# Varying a minibinder against a phage head-tail connector

The target is the phage gp6-like head-tail connector protein.

Target sequence: MDETAPAMPDIITDPATFDADGLFWLHAAQAAIRRYCGWHIAPNIELTGAINSRGGTVLRLPARHVTTIDELTGRDGKPIAHAYDPATGLIECMSGTFPTGVAAVHYRIHAGWPLDDVPDVQGVLVNAAKRAATAAAGVIQSQSVNGSTVTYNVTLMADEMAKLNPYRLGAMP

Starting binder: DHHFYNQNNLYMYLEDILHLHFGIKYYKKKLKKASGKQRKLLKKIIKEAEKEYKKMVKVEKSVKNPESRKIFKDFLEELKKQ

Structure prediction before any mutation:
Amino acid sequence: MDETAPAMPDIITDPATFDADGLFWLHAAQAAIRRYCGWHIAPNIELTGAINSRGGTVLRLPARHVTTIDELTGRDGKPIAHAYDPATGLIECMSGTFPTGVAAVHYRIHAGWPLDDVPDVQGVLVNAAKRAATAAAGVIQSQSVNGSTVTYNVTLMADEMAKLNPYRLGAMP
Amino acid sequence: DHHFYNQNNLYMYLEDILHLHFGIKYYKKKLKKASGKQRKLLKKIIKEAEKEYKKMVKVEKSVKNPESRKIFKDFLEELKKQ
Repeated sequence: MDETAPAMPDIITDPATFDADGLFWLHAAQAAIRRYCGWHIAPNIELTGAINSRGGTVLRLPARHVTTIDELTGRDGKPIAHAYDPATGLIECMSGTFPTGVAAVHYRIHAGWPLDDVPDVQGVLVNAAKRAATAAAGVIQSQSVNGSTVTYNVTLMADEMAKLNPYRLGAMP
Repeated sequence: DHHFYNQNNLYMYLEDILHLHFGIKYYKKKLKKASGKQRKLLKKIIKEAEKEYKKMVKVEKSVKNPESRKIFKDFLEELKKQ
């Protein structure tokens, strides 16, 4: 995948052990893992966006392992004084309350784990991809009635979800 | 969320499109080697994937956030090269 593609960087960057079939299932498993967790997880990258606000004193960033908050502004572009608690993933407004409204608080942050720090996520990704490839081949070989719907998606197993739970957006204490 | 103010949401959606793109190529390659009932199944898989791909690509025209729409449009232009 070249750097001009707008997709998020992959969790696994050395696909040398995977042929074209394996690369397909790696991308499928990655998508499933990220959907389950609610965010990209890894690597650490710059993210921009906006958060809805009801005008409270606390907001949650839609990412974990946030290493910098480079910008936190209202719609007018003016900085919002804040304190960030990495243990909870919460931002406290230090000048009162956050602006109210849809997409009322804008952020530019760096978030996500370094790839070296997530060998457990990488292991789940590889195992889920290999399992899905085997299941899809079996469906095609057996010519199953329901094969068309299962052959391009990855279903995570309960033990895989348990390993991913610490990385889920809602897993913070 | 088709407004895509959150870049995580945008990129996960684009990742799903990318997955479908590669999936269509993957199963078309297998179709070249298939015969009998396997060809019929593979054609069905490809047709369903192409339908979903077209549906997801159309969302670009509905994206409200201009920055996100530009990223989405640039992504689609790159996919045409692949």

Every structure here, and every effect of a substitution, is predicted by computation rather than measured.

## 1. Position 22

We begin with leucine in place of Phe22, in the binder's first helix, and predicted affinity is much higher. The phenylalanine rests against target Met1, whereas leucine finds no consistent partner. Binder Glu78 also stops sitting near target Asp2, which may ease charge repulsion, but the contacts hardly explain so large a gain. We keep Leu22.

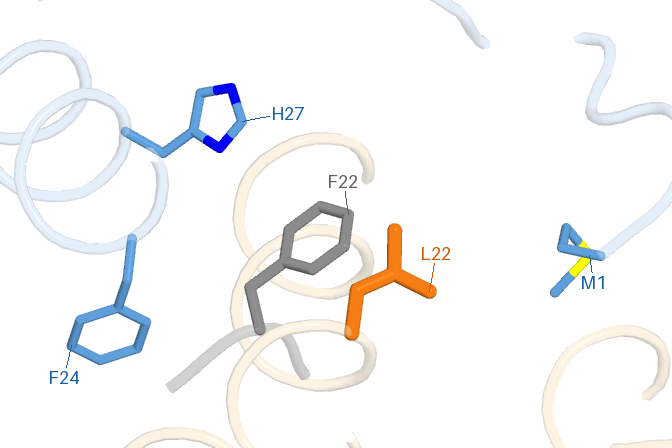
Leucine in place of Phe22, with the old side chain gray, the new one orange, and target Met1, Phe24 and His27 blue. Only one of the repeated predictions is pictured each time, with dashes for its possible hydrogen bonds; the description keeps to bonds found in a majority of the models.

## 2. Position 15

Next, in the same helix, comes methionine in place of Glu15. Computed binding goes down sharply. Both side chains touch target Met8, but only glutamate forms a salt bridge with target Arg34. That attraction apparently outweighs the cost of lying near the target's negative Asp10, and Glu15 stays.

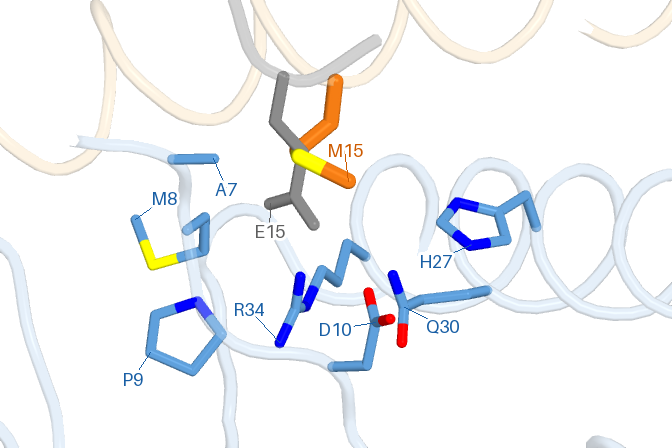
Methionine in place of Glu15, shown with target Met8, Asp10 and Arg34.

## 3. Position 19

A turn further along, valine in place of His19 gives a large predicted gain. Histidine lies against target His27, while valine meets both His27 and Ala28. Nearby, binder Glu15 now reaches target Ala31, and binder Leu18 reaches target His27. A compact nonpolar side chain may let the helices settle together. This candidate becomes the running best.

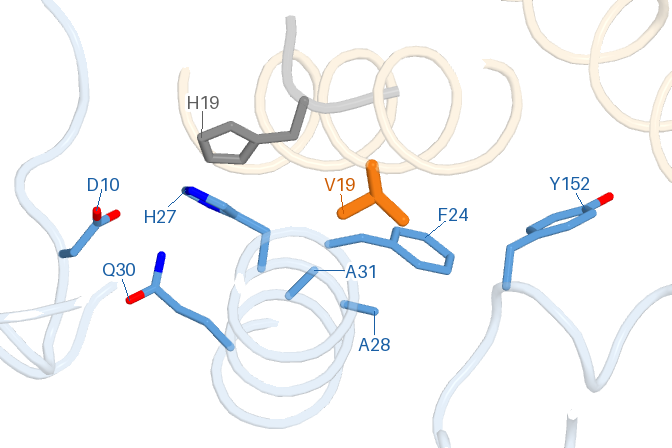
Valine in place of His19, with target His27, Ala28 and Ala31.

## 4. Positions 8, 22 and 41

Now take tyrosine in place of Asn8, phenylalanine in place of Leu22 and isoleucine in place of Leu41. Predicted affinity is much lower.

Early in the first helix, Tyr8 spreads onto target Leu47, Pro62 and Ala63 but gives up asparagine's hydrogen bonds to target His40. Leu22 by now touches target Phe24 and His27, and phenylalanine adds Leu23. In the second helix, position 41 trades target Ile140 for Gln143. The lost hydrogen bonds are a plausible cause, though we cannot separate the substitutions. None is kept.

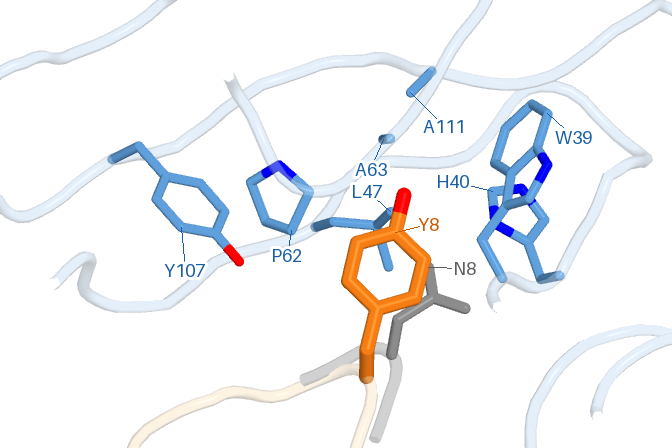
Tyrosine in place of Asn8, with target Trp39, His40, Leu47 and Pro62.

## 5. Positions 15, 26 and 74

This candidate has tyrosine in place of Glu15, valine in place of Tyr26 and threonine in place of Asp74. The result is a large predicted loss.

Tyr15 hydrogen-bonds to target Asp10, His27 and Gln30, but the salt bridge to Arg34 is gone. Further along that helix, Val26 loses tyrosine's packing and hydrogen bond with target Trp25. Position 74, in the third helix, has no lasting target contact either way. Either loss could matter, and the running best stands.

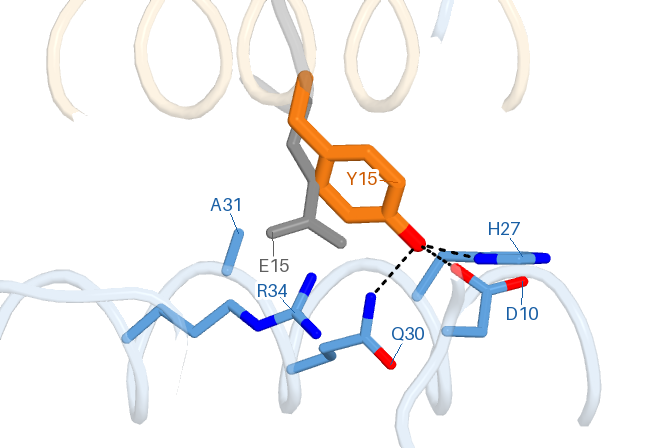
Tyrosine in place of Glu15, with target Asp10, His27, Gln30 and Arg34.

## 6. Position 12

With leucine in place of Met12, in the first helix, computed binding is essentially unchanged. Leucine still lies against target Arg34 and Trp39. It loses Gly38 and gains a backbone hydrogen bond with target Arg35. Either medium-sized hydrophobic residue seems to serve, and we continue with methionine.

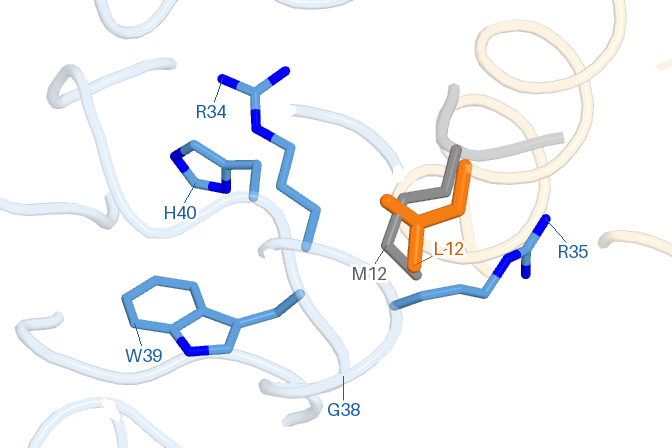
Leucine in place of Met12, with target Arg34, Arg35, Gly38 and Trp39.

## 7. Positions 9, 22 and 49

Here we have lysine in place of Asn9, glutamine in place of Leu22 and leucine in place of Ala49. Predicted affinity is higher.

Gln22 preserves the packing against target Phe24 and His27, and adds a hydrogen bond to His27 that leucine's side chain cannot make. In the second helix, Leu49 offers target Tyr152 a larger nonpolar partner than alanine does. Position 9 has no regular partner before or after. The credit belongs to the set, and all three go forward.

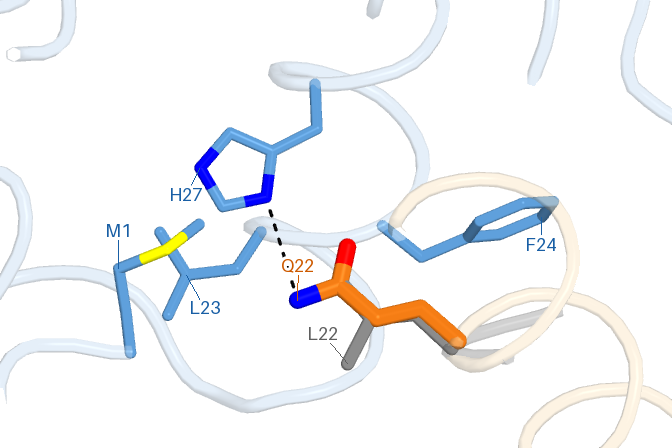
Glutamine in place of Leu22, with target Phe24 and His27.

## 8. Position 20

What about tyrosine in place of Leu20, in the first helix? Predicted affinity stays about level. Leucine sits against target Tyr152, which the new ring only grazes. Binder Val19 also loses that residue while binder Ile45 picks it up, so the shifts may offset one another. We retain leucine.

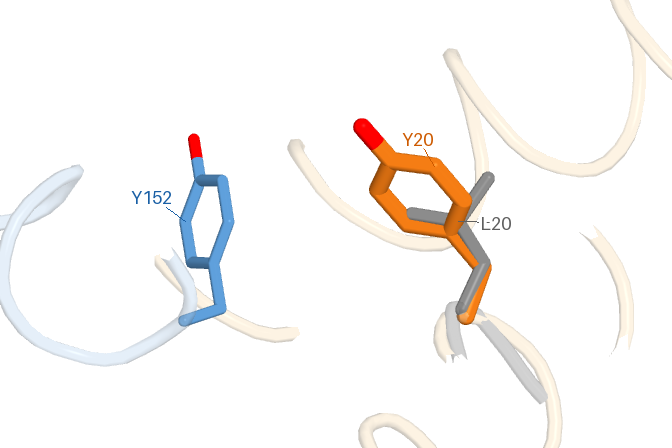
Tyrosine in place of Leu20, with target Tyr152.

## 9. Position 9

Glutamate in place of Lys9 leaves computed binding about where it is. Neither residue engages the target consistently from this spot in the first helix, which probably explains why reversing the charge matters so little. Lys9 remains.

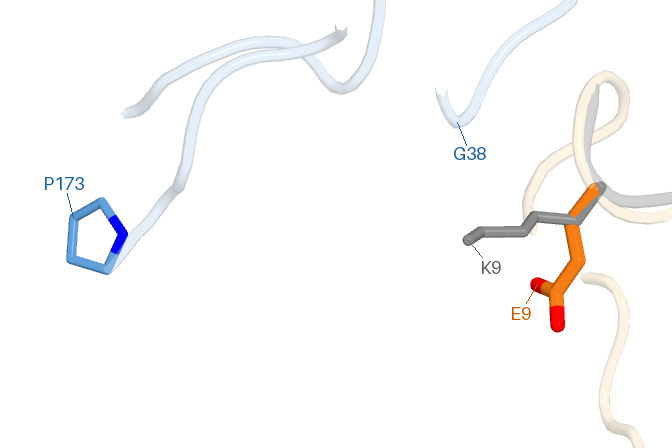
Glutamate in place of Lys9, with target Gly38 and Pro173.

## 10. Position 23

Glutamate in place of Gly23, also in the first helix, brings a large predicted loss. Glycine just brushes target Phe24, and glutamate presses against it. Meanwhile, binder Val19 and Leu20 lose target Tyr152, and binder Tyr26 loses its hydrogen bond to target Trp25. A likely reading is that a charged side chain wedged against an aromatic ring disturbs the surrounding fit. We keep glycine.

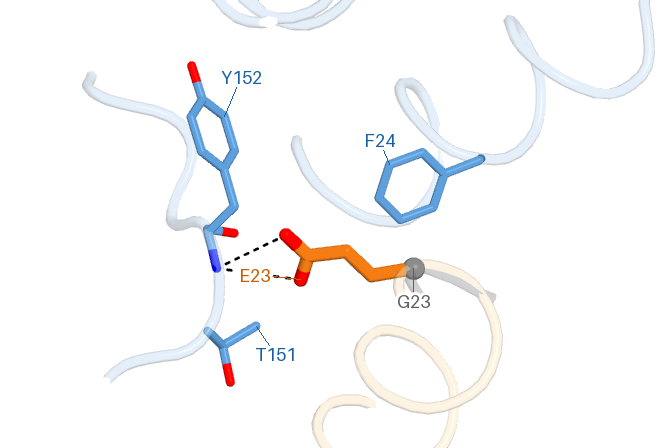
Glutamate in place of Gly23, with target Phe24, Thr151 and Tyr152.

## 11. Position 52

In the second helix, lysine in place of Glu52 makes no real difference to predicted affinity. Glutamate scarcely reaches target Tyr152, while lysine lies against it. Binder Val19 loses its own contact with that residue, so this may be an even exchange. Glu52 stays.

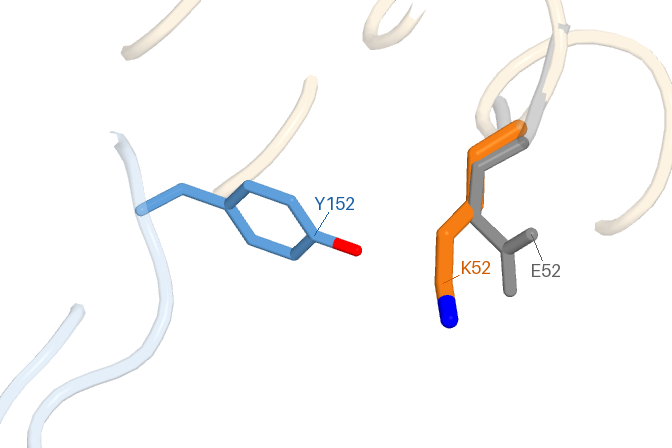
Lysine in place of Glu52, with target Tyr152.

## 12. Positions 19, 45 and 52

Consider histidine in place of Val19, glutamine in place of Ile45 and phenylalanine in place of Glu52. Computed binding goes down steeply.

His19 hydrogen-bonds with target His27 and Tyr152 but lacks valine's contact with Ala28. In the second helix, position 45 moves from target Thr151 to Ile140, and Phe52 meets target Ser142. Binder Glu15 also loses its packing against target Gln30 and Ala31. Candidate 3 makes histidine a reasonable suspect, though the other substitutions may contribute. We drop all three.

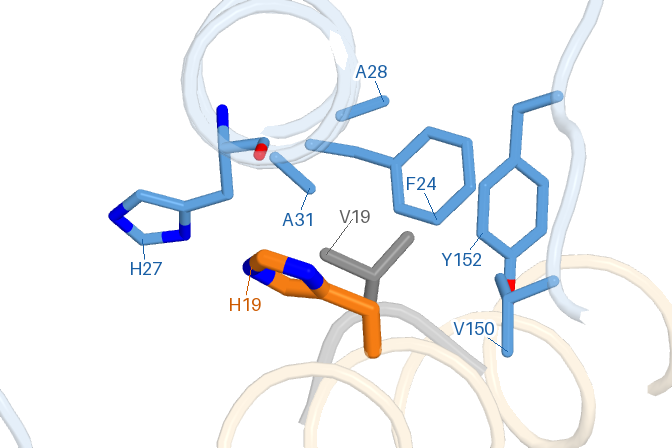
Histidine in place of Val19, with target His27, Ala28, Ala31 and Tyr152.

## 13. Position 49

With serine in place of Leu49, predicted affinity is about the same. Serine still touches target Tyr152 and adds a hydrogen bond to it, while binder Tyr27 loses its bond to the backbone of target Thr151. A tyrosine can accommodate both polar and nonpolar partners, so bulk seems optional here. The running best keeps leucine.

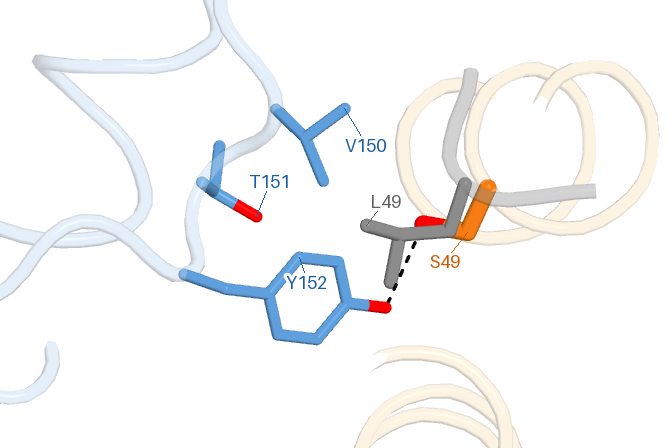
Serine in place of Leu49, with target Val150, Thr151 and Tyr152.

## 14. Position 38

Valine in place of Gln38, early in the second helix, produces neither a clear predicted gain nor a loss. The shorter side chain holds on to target Gln143 and lets go of Ile140, suggesting that this particular contact is dispensable. We stay with glutamine.

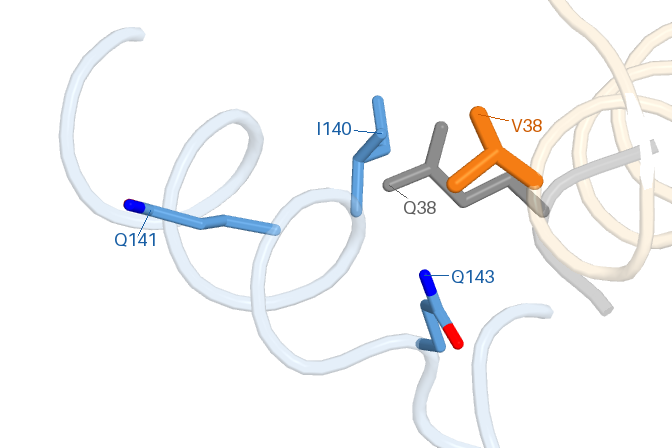
Valine in place of Gln38, with target Ile140, Gln141 and Gln143.

## 15. Position 8

With tryptophan in place of Asn8, predicted affinity is lower. Asparagine nestles among target Trp39, His40 and Leu47, hydrogen-bonding to both the backbone and side chain of His40. Tryptophan exchanges all of this for contact with target Gly38 and Pro62. Tyrosine forfeits those bonds too in candidate 4, so the site appears to prefer a small amide to a large ring. Asn8 stays.

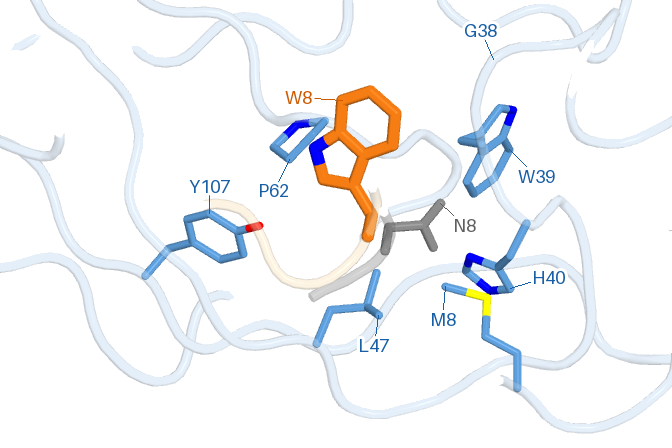
Tryptophan in place of Asn8, with target Gly38, Trp39, His40, Leu47 and Pro62.

## 16. Position 15

Tryptophan in place of Glu15 sends computed binding down. The ring spreads across target Ala5, Pro6, Met8, Asp10 and His27 and bonds to the Met8 backbone. Gone are glutamate's salt bridge with target Arg34 and hydrogen bond to Gln30. Methionine, tyrosine and tryptophan all lack the negative charge, which points to the salt bridge as the important feature. We keep Glu15.

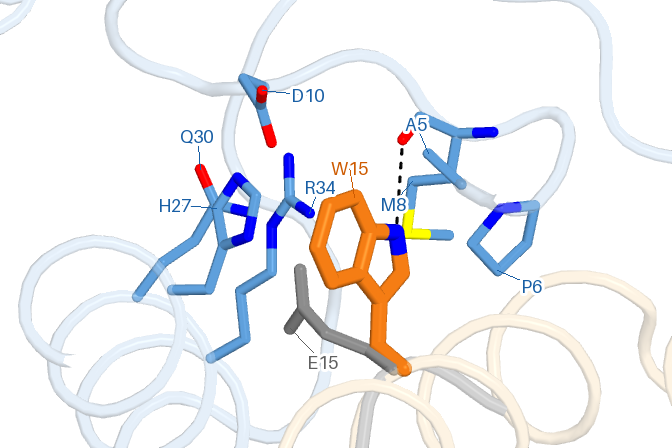
Tryptophan in place of Glu15, with target Pro6, Met8, Asp10, Gln30 and Arg34.

## 17. Positions 18, 22 and 75

This candidate combines isoleucine in place of Leu18, alanine in place of Gln22 and glutamine in place of Phe75. We see a predicted loss.

Ile18 loses leucine's contact with target His27. Ala22 still touches target Phe24 but gives up both packing and hydrogen bonding with His27. In the third helix, position 75 merely skims the target, at Ala5 before and Ala7 after. A looser hold on His27 is a plausible explanation, though no substitution is tested alone. None goes forward.

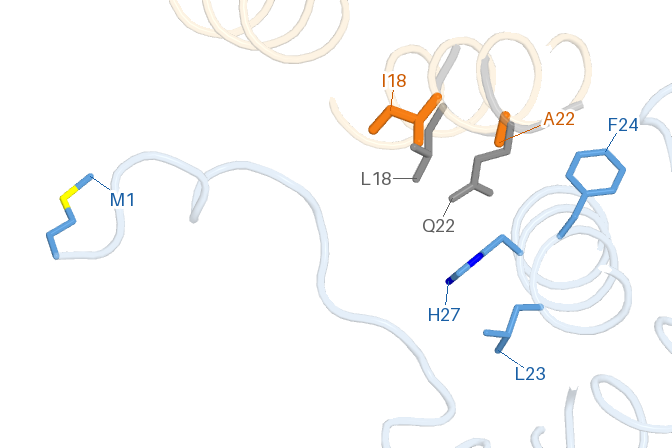
Alanine in place of Gln22 and isoleucine in place of Leu18, with target Leu23, Phe24 and His27.

## What the predictions favor

The best design overall is candidate 7, with much higher predicted affinity than the start. It differs from the starting binder in having Lys9, Val19, Gln22 and Leu49.

Final binder: DHHFYNQNKLYMYLEDILVLHQGIKYYKKKLKKASGKQRKLLKKIIKELEKEYKKMVKVEKSVKNPESRKIFKDFLEELKKQ

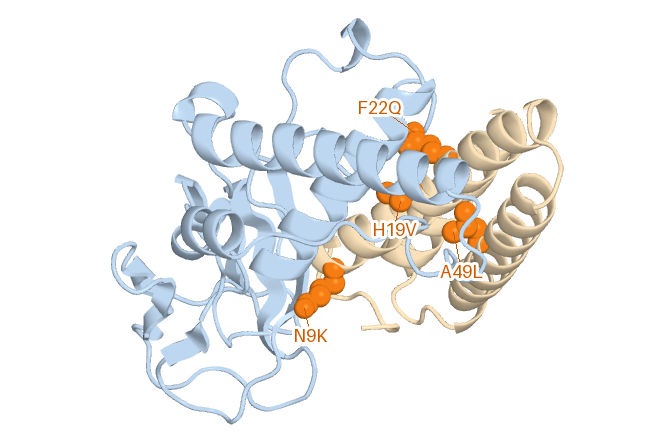
The whole final complex, with the target pale blue, the binder pale orange and the side chains that differ from the start as orange spheres.

So what does this target want? In the predictions, the binder's first helix carries most of the interface. They favor a small amide at position 8 to hydrogen-bond with target His40, and glutamate at 15 to pair with target Arg34. At 19 they favor compact, nonpolar valine against target His27 and Ala28. At 22, leucine does better than phenylalanine, and glutamine, bonding to target His27, belongs to the best combination. Methionine or leucine suits position 12, and Tyr26 may help through target Trp25, although it is never varied alone.

The predictions tolerate the single substitutions tried at binder positions 9, 20, 38, 49 and 52. They argue against large aromatic rings at 8, uncharged replacements at 15, histidine at 19, phenylalanine at 22, and glutamate at 23, where glycine appears to leave room for target Phe24.